# A Helical Minibinder Against a DUF6970 Domain-Containing Protein

A phenylalanine set among glycines in a loop was the most distinctive residue of this site on the target, a DUF6970 domain-containing protein from Bacteroidota. Facing it was a 94-residue helical minibinder.

Target sequence: MKPWSFITVLSLLVVISCKKEDGLPKDIPDCLRQTIETAKQNEYGIEEVVEYEYQGQIVYAHTPSSKIADAATPIYDVTCNYVCSVGGFGGPMISQCNGENFFDKAIKKRVIWTR

Starting binder: SLQQILDMIDEQLLQVILGLAALVQNRREGLMTYEEVREQIEGAFQRVVNAFQDVLREVEESDMSEEEKEEVRRKMRETLRRMRILIRIALRLA

The two are predicted to dock like this:
């Protein structure tokens, strides 16, 4: 075997190992995985990510840090597009999704990540 | 880090601004009484004060420099003063 072939194999193994070590479900969107990895670097950022079924689609609630009093919870779809926000300083009446209460209608599926 | 704490303080102010606007709108639409709006604002502001006090305690106990600790103290004082002004305005508009 030539020495340059060995270097190529080592590089490939490093990439595979990094993907396995994030501890997140394999079946989540790549954009969400990246959002969570960024959140791990910010003590005051997203505290939890929860998967829901809402209006026939999968969405993700990004629970804000408990250090921010009464912060709203934004909801994102599988392409990481903003859907709506729920709660916050003004209470549940300011953060309705299309005229309805998200948590009354959404079905919690699983917790994707907690800080 | 210092920058993360300063950003959190700014995020808290944004949440207050958005919440005050929504409460005034709820009052104007007849969804809440003035007294309900006032009570919600007072309760939520006390929770903001408590959250800032908790973060400040962690900062004071940390290994941050005294200059960095003073910057956090100043940022919190100025931000709370701005919030009190915004609250007075919101209560007049409600």
């Amino acid at each position: 075997m030539k020495p340059w072939s060995f270097i190529t194999v080592l590089s490939l193994l490093v990439v595979i190992s990094c993907k396995k070590e994030d501890g997140l479900p394999k079946d989540i969107p790549d954009c969400l995985r990246q959002t969570i990895e960024t959140a791990k670097q910010n003590e005051y950022g997203i505290e939890e990510v929860v998967e829901y079924e809402y209006q026939g689609q999968i969405v993700y609630a990004h629970t804000p840090s408990s250090k921010i009093a009464d912060a709203a919870t934004p909801i994102y779809d599988v392409t990481c597009n903003y859907v709506c926000s729920v709660g916050g300083f003004g209470g549940p009446m300011i953060s309705q999704c299309n005229g309805e209460n998200f948590f009354d209608k959404a079905i919690k599926k699983r917790v994707i990540w907690t800080r | 880090s210092l920058q993360q704490i300063l950003d959190m303080i700014d995020e808290q102010l944004l949440q207050v601004i958005l919440g005050l606007a929504a409460l005034v709108q709820n009052r104007r639409e007849g969804l809440m009484t003035y007294e309900e709006v006032r009570e919600q604002i007072e309760g939520a502001f006390q929770r903001v004060v408590n959250a800032f006090q908790d973060v400040l305690r962690e900062v004071e106990e940390s290994d941050m420099s005294e200059e960095e600790k003073e910057e956090v103290r100043r940022k919190m004082r100025e931000t709370l003063r701005r919030m009190r002004i915004l609250i007075r305005i919101a209560l007049r508009l409600a």

All structures and binding outcomes described here were predicted by computer, and none was measured.

The binder's first two helices lay across three stretches of the target, nearly all loop: Q41 to Y44, K67 to A72, and F89 to I94. Each mutant was made from, and compared with, the best design so far, called the template.

## The first helix at Y44 and I68

The first mutant carried E11->S, replacing a binder glutamate that rested against the target's I68. With this substitution, the binder was predicted to bind far less avidly, and no reliable bound arrangement emerged. Glutamate's methylene groups can cover a hydrophobic neighbour, and serine was probably too short to do so.

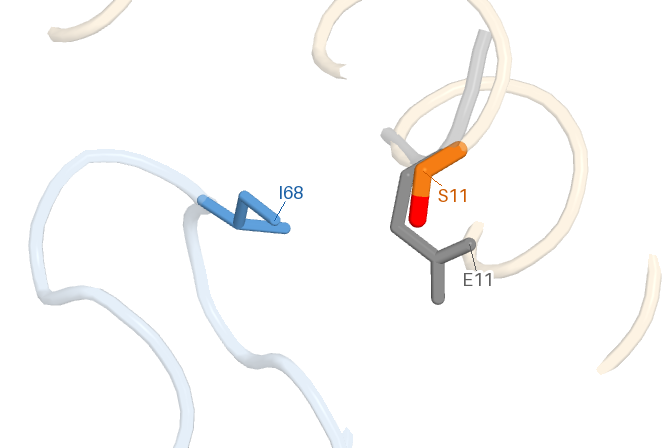
E11->S overlaid on the template's pose near I68, with the old side chain gray, the new one orange and target residues blue. In every panel, a dashed line is a polar contact in that particular model; the text goes by what most predictions agree on, which may be fewer bonds.

Q4->H altered a binder glutamine that hydrogen-bonded to the backbone of the target's Q41 and leaned on Y44. After the change, the computed hold was far looser than the template's. The mutant could not be placed with confidence, perhaps because a rigid imidazole ring fitted this corner poorly.

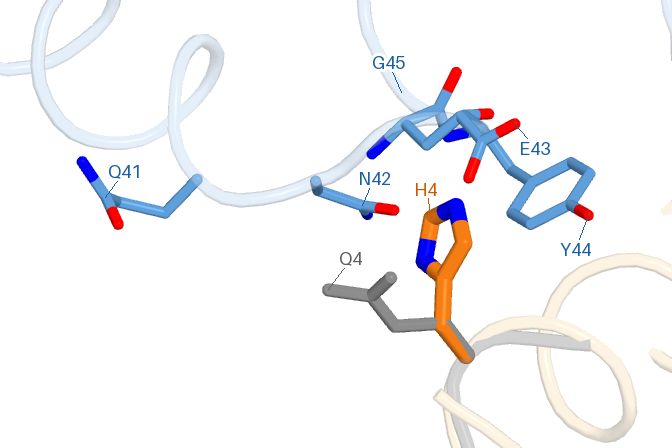
Q4->H overlaid on the template's pose, beside target residues Q41 to G45.

Q4->N shortened the same glutamine, next to the target's Q41 and Y44, by one methylene. Predicted binding was far stronger, and this mutant became the template. Asparagine kept the bond to the Q41 backbone, traded Y44 for N42 and hydrogen-bonded to E43. Elsewhere, the binder's S1 backbone bonded to E43, its V55 reached Y44, and its E58 no longer sat near the like charge of E43. The more compact side chain may have let this end of the binder settle better.

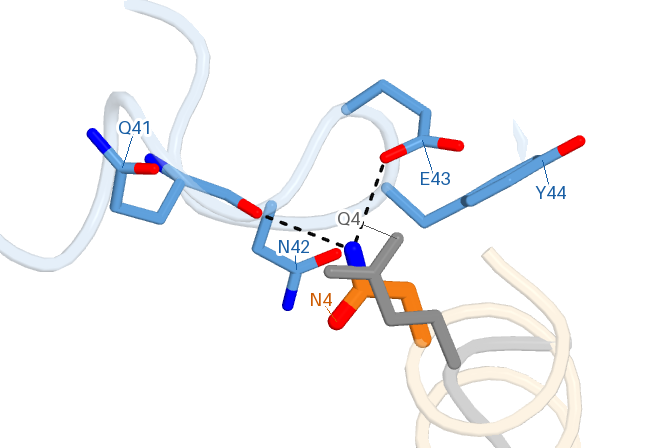
Q4->N with target residues Q41, N42, E43 and Y44.

Q12->T replaced a binder glutamine that lay against the target's I68 and A69 and hydrogen-bonded to the A69 backbone. When it was applied, the modelled interaction weakened greatly, leaving no dependable pose. Threonine probably could not reach that backbone, and its β-branch is also less suited to a helix.

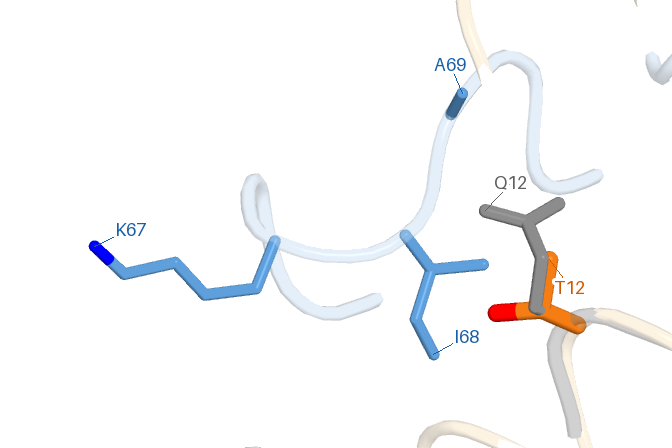
Q12->T overlaid on the template's pose, beside target residues K67, I68 and A69.

## Around the F89 loop

G19->F added a ring where the binder's glycine only grazed the target's F89, G90 and I94. With it, the binder was expected to bind less avidly. The ring met F89, and the binder's R47 drew against the target's D70, but binder residues L20, A22 and V55 lost their contacts with F89, I94 and Y44, respectively. The added bulk seemed to displace existing packing.

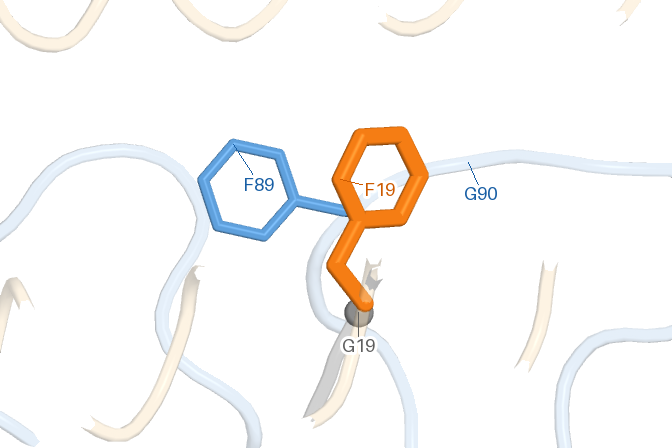
G19->F with target residues F89 and G90.

On the second helix, V48->T changed a binder valine that, in the template, sat against the target's F89. Afterwards, the predicted grip was about as tight as before. Threonine only brushed A69 and F89, while the binder's Q40 gained a hydrogen bond to the F89 backbone and its V55 left Y44. Having nearly valine's shape, threonine presumably fitted the same space.

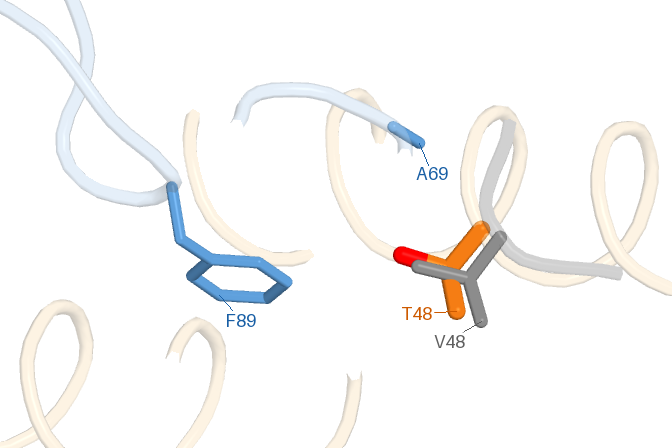
V48->T with target residues A69 and F89.

V48->I enlarged that valine beside the target's F89 by one carbon. Against the template, computed binding was weaker, although isoleucine touched both A69 and F89. The contacts did not explain the loss, but the two mutants together suggested that size mattered more here than hydrophobicity.

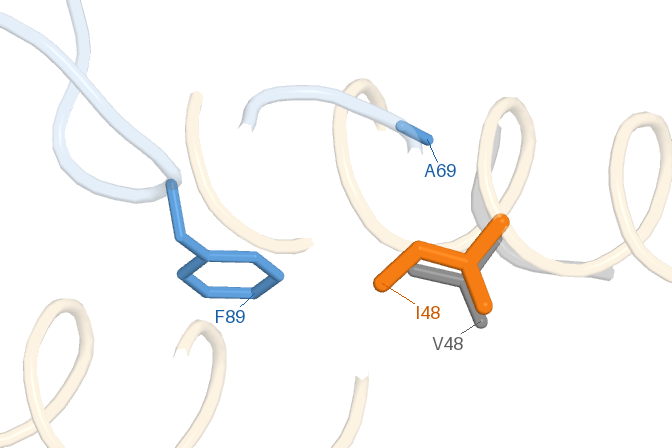
V48->I with target residues A69 and F89.

N26->L replaced a binder asparagine that scarcely reached the target's M93 and I94. When it was made, the predicted interaction persisted essentially unchanged. Leucine did settle against I94, but a contact at the rim of the site apparently added little, and the template kept its asparagine.

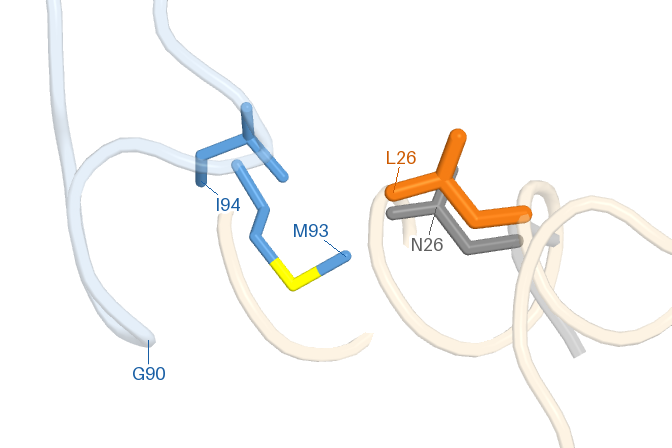
N26->L with target residues G90, M93 and I94.

V16->P substituted another binder valine that bordered the target's F89. With proline there, the modelled binder bound far less avidly. Proline still touched F89, but the binder's V48 no longer did. Lacking an amide hydrogen, proline probably distorted the first helix in the middle of its binding face.

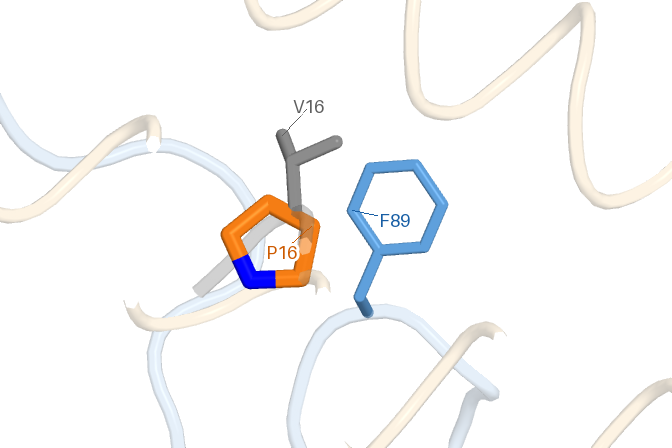
V16->P with target residue F89.

V16->H offered the target's F89 an imidazole in place of the same valine. After this substitution, the binder was predicted to hold on about as tightly as the template. Histidine made only glancing contact with F89. The binder's V48 also left F89, and its S1 and N4 lost their bonds to E43, while its R47 pressed against D70. Position 16 thus appeared to need an intact helix more than close hydrophobic packing.

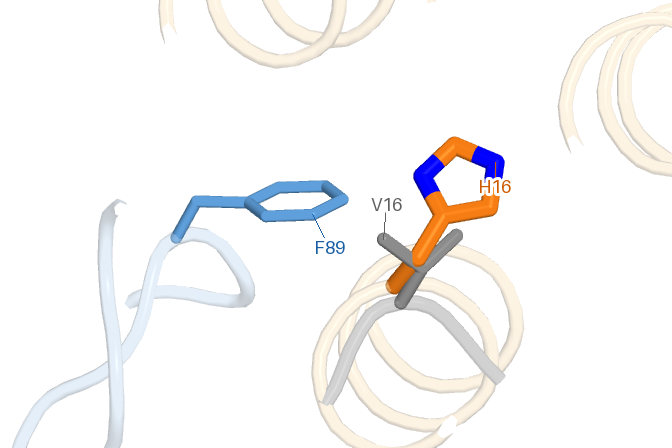
V16->H with target residue F89.

G19->L returned to the binder glycine that skimmed the target's F89, G90 and I94. Relative to the template, predicted binding was far weaker. Leucine reached F89, but the binder's V16 lost that contact, and the bonds from its S1 and N4 to E43 disappeared. As with phenylalanine, the likely cause was crowding where glycine had left room for the target's loop.

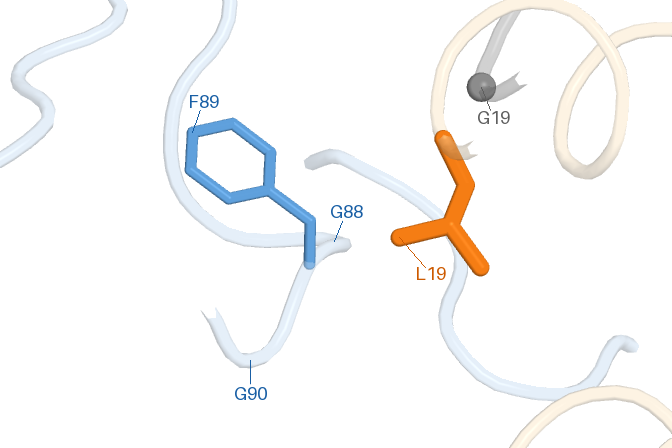
G19->L with target residues G88, F89 and G90.

L20->I exchanged a binder leucine lying against the target's F89 for its isomer. When it was applied, the computed interaction stayed much the same. Isoleucine kept the F89 contact, suggesting that either branching pattern supplied enough hydrophobic surface. Leucine was retained.

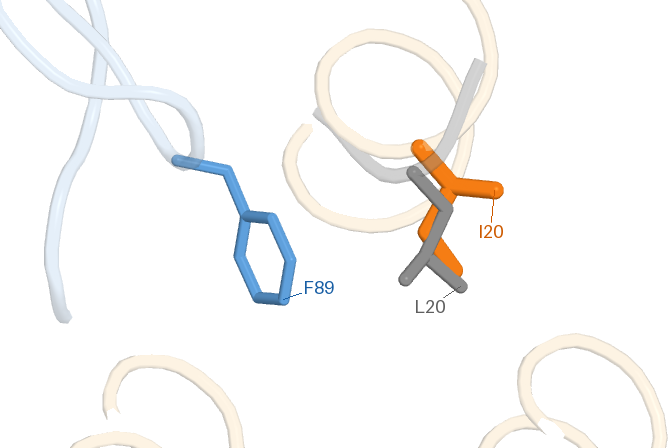
L20->I with target residue F89.

L23->M replaced a binder leucine that, in the template, covered the target's G90 and I94. With methionine, the binder was expected to bind far less avidly, and no credible complex was obtained. The reason was unclear, though a longer, more flexible chain may have fitted the loop less well than branched leucine.

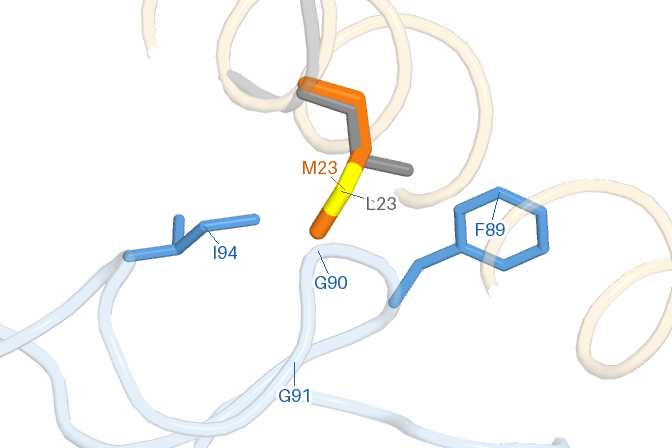
L23->M overlaid on the template's pose, beside target residues F89, G90, G91 and I94.

## Polar positions at D70, Q41 and G90

R47->W removed the binder arginine that formed a salt bridge with the target's D70. After this substitution, the predicted hold was far looser than the template's, and the binder had no well-defined placement. Tryptophan could not pair with the aspartate's charge, and its bulk may have compounded the loss.

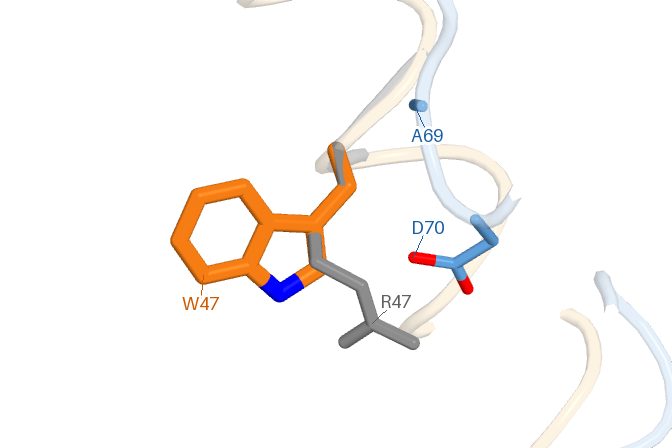
R47->W overlaid on the template's pose, beside target residues A69 and D70.

N4->L replaced the binder asparagine that touched the target's N42 and hydrogen-bonded to E43 and the Q41 backbone. Mutant and template were roughly equivalent in predicted binding, and asparagine stayed. Leucine nestled against N42 and Y44 without those bonds, while the binder's S1 and V55 lost their contacts with E43 and Y44. Leucine and asparagine are similar in shape, and both outperformed glutamine and histidine, so compact fit probably counted for more here than hydrogen bonding.

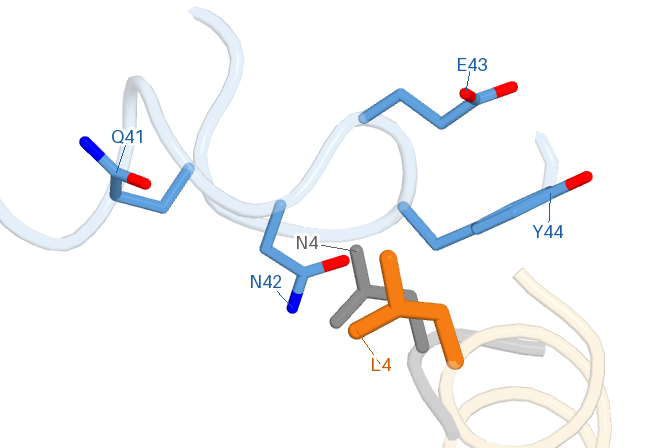
N4->L with target residues Q41, N42, E43 and Y44.

Q40->R changed a second-helix glutamine of the binder that had no persistent contact with the target. When it was applied, the modelled interaction strengthened, and the mutant became the template. Arginine lay along the target's G90 and hydrogen-bonded to its backbone. Glycine leaves its main chain accessible, which probably suited a long side chain tipped with hydrogen-bond donors.

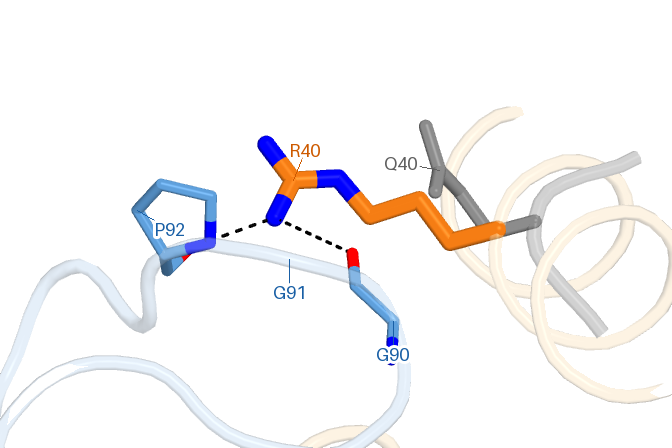
Q40->R with target residues G90, G91 and P92.

## The assembled interface

The best design overall carried Q4->N/Q40->R. It had a confidently modelled interface and was predicted to bind far more strongly than the starting binder.

Final binder: SLQNILDMIDEQLLQVILGLAALVQNRREGLMTYEEVRERIEGAFQRVVNAFQDVLREVEESDMSEEEKEEVRRKMRETLRRMRILIRIALRLA

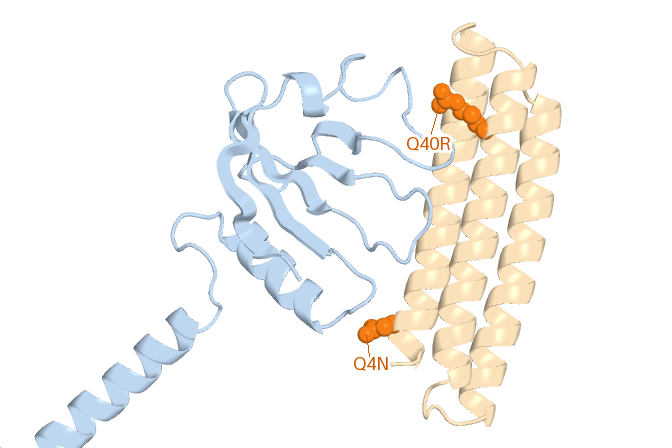
The final complex, with the target pale blue, the binder pale orange and the side chains that differ from the start as orange spheres.

## What the target asked of a binder

At the target's Q41 to Y44, the predictions favored a compact residue at binder position 4, asparagine or leucine, over glutamine or histidine. The binder's I5, M8 and V55 supplied hydrophobic cover for Y44, though they were never varied.

Along the target's K67 to A72, the predictions favored long polar side chains on the binder: E11 against I68, Q12 reaching the A69 backbone and R47 pairing with D70. Shortening the first two, or replacing the arginine with tryptophan, was very costly. The binder's Q15 bond to the A72 backbone and E58 salt bridge with K67 went untested.

Around the target's F89, the predictions favored a close-fitting but uncrowded cradle of binder residues V16, L20, A44 and V48, with glycine at 19 and arginine at 40 to reach the G90 backbone. Histidine at 16, isoleucine at 20 and threonine at 48 were tolerated. The changes to avoid were bulk at 19, extra size at 48, proline at 16 and methionine for leucine at 23.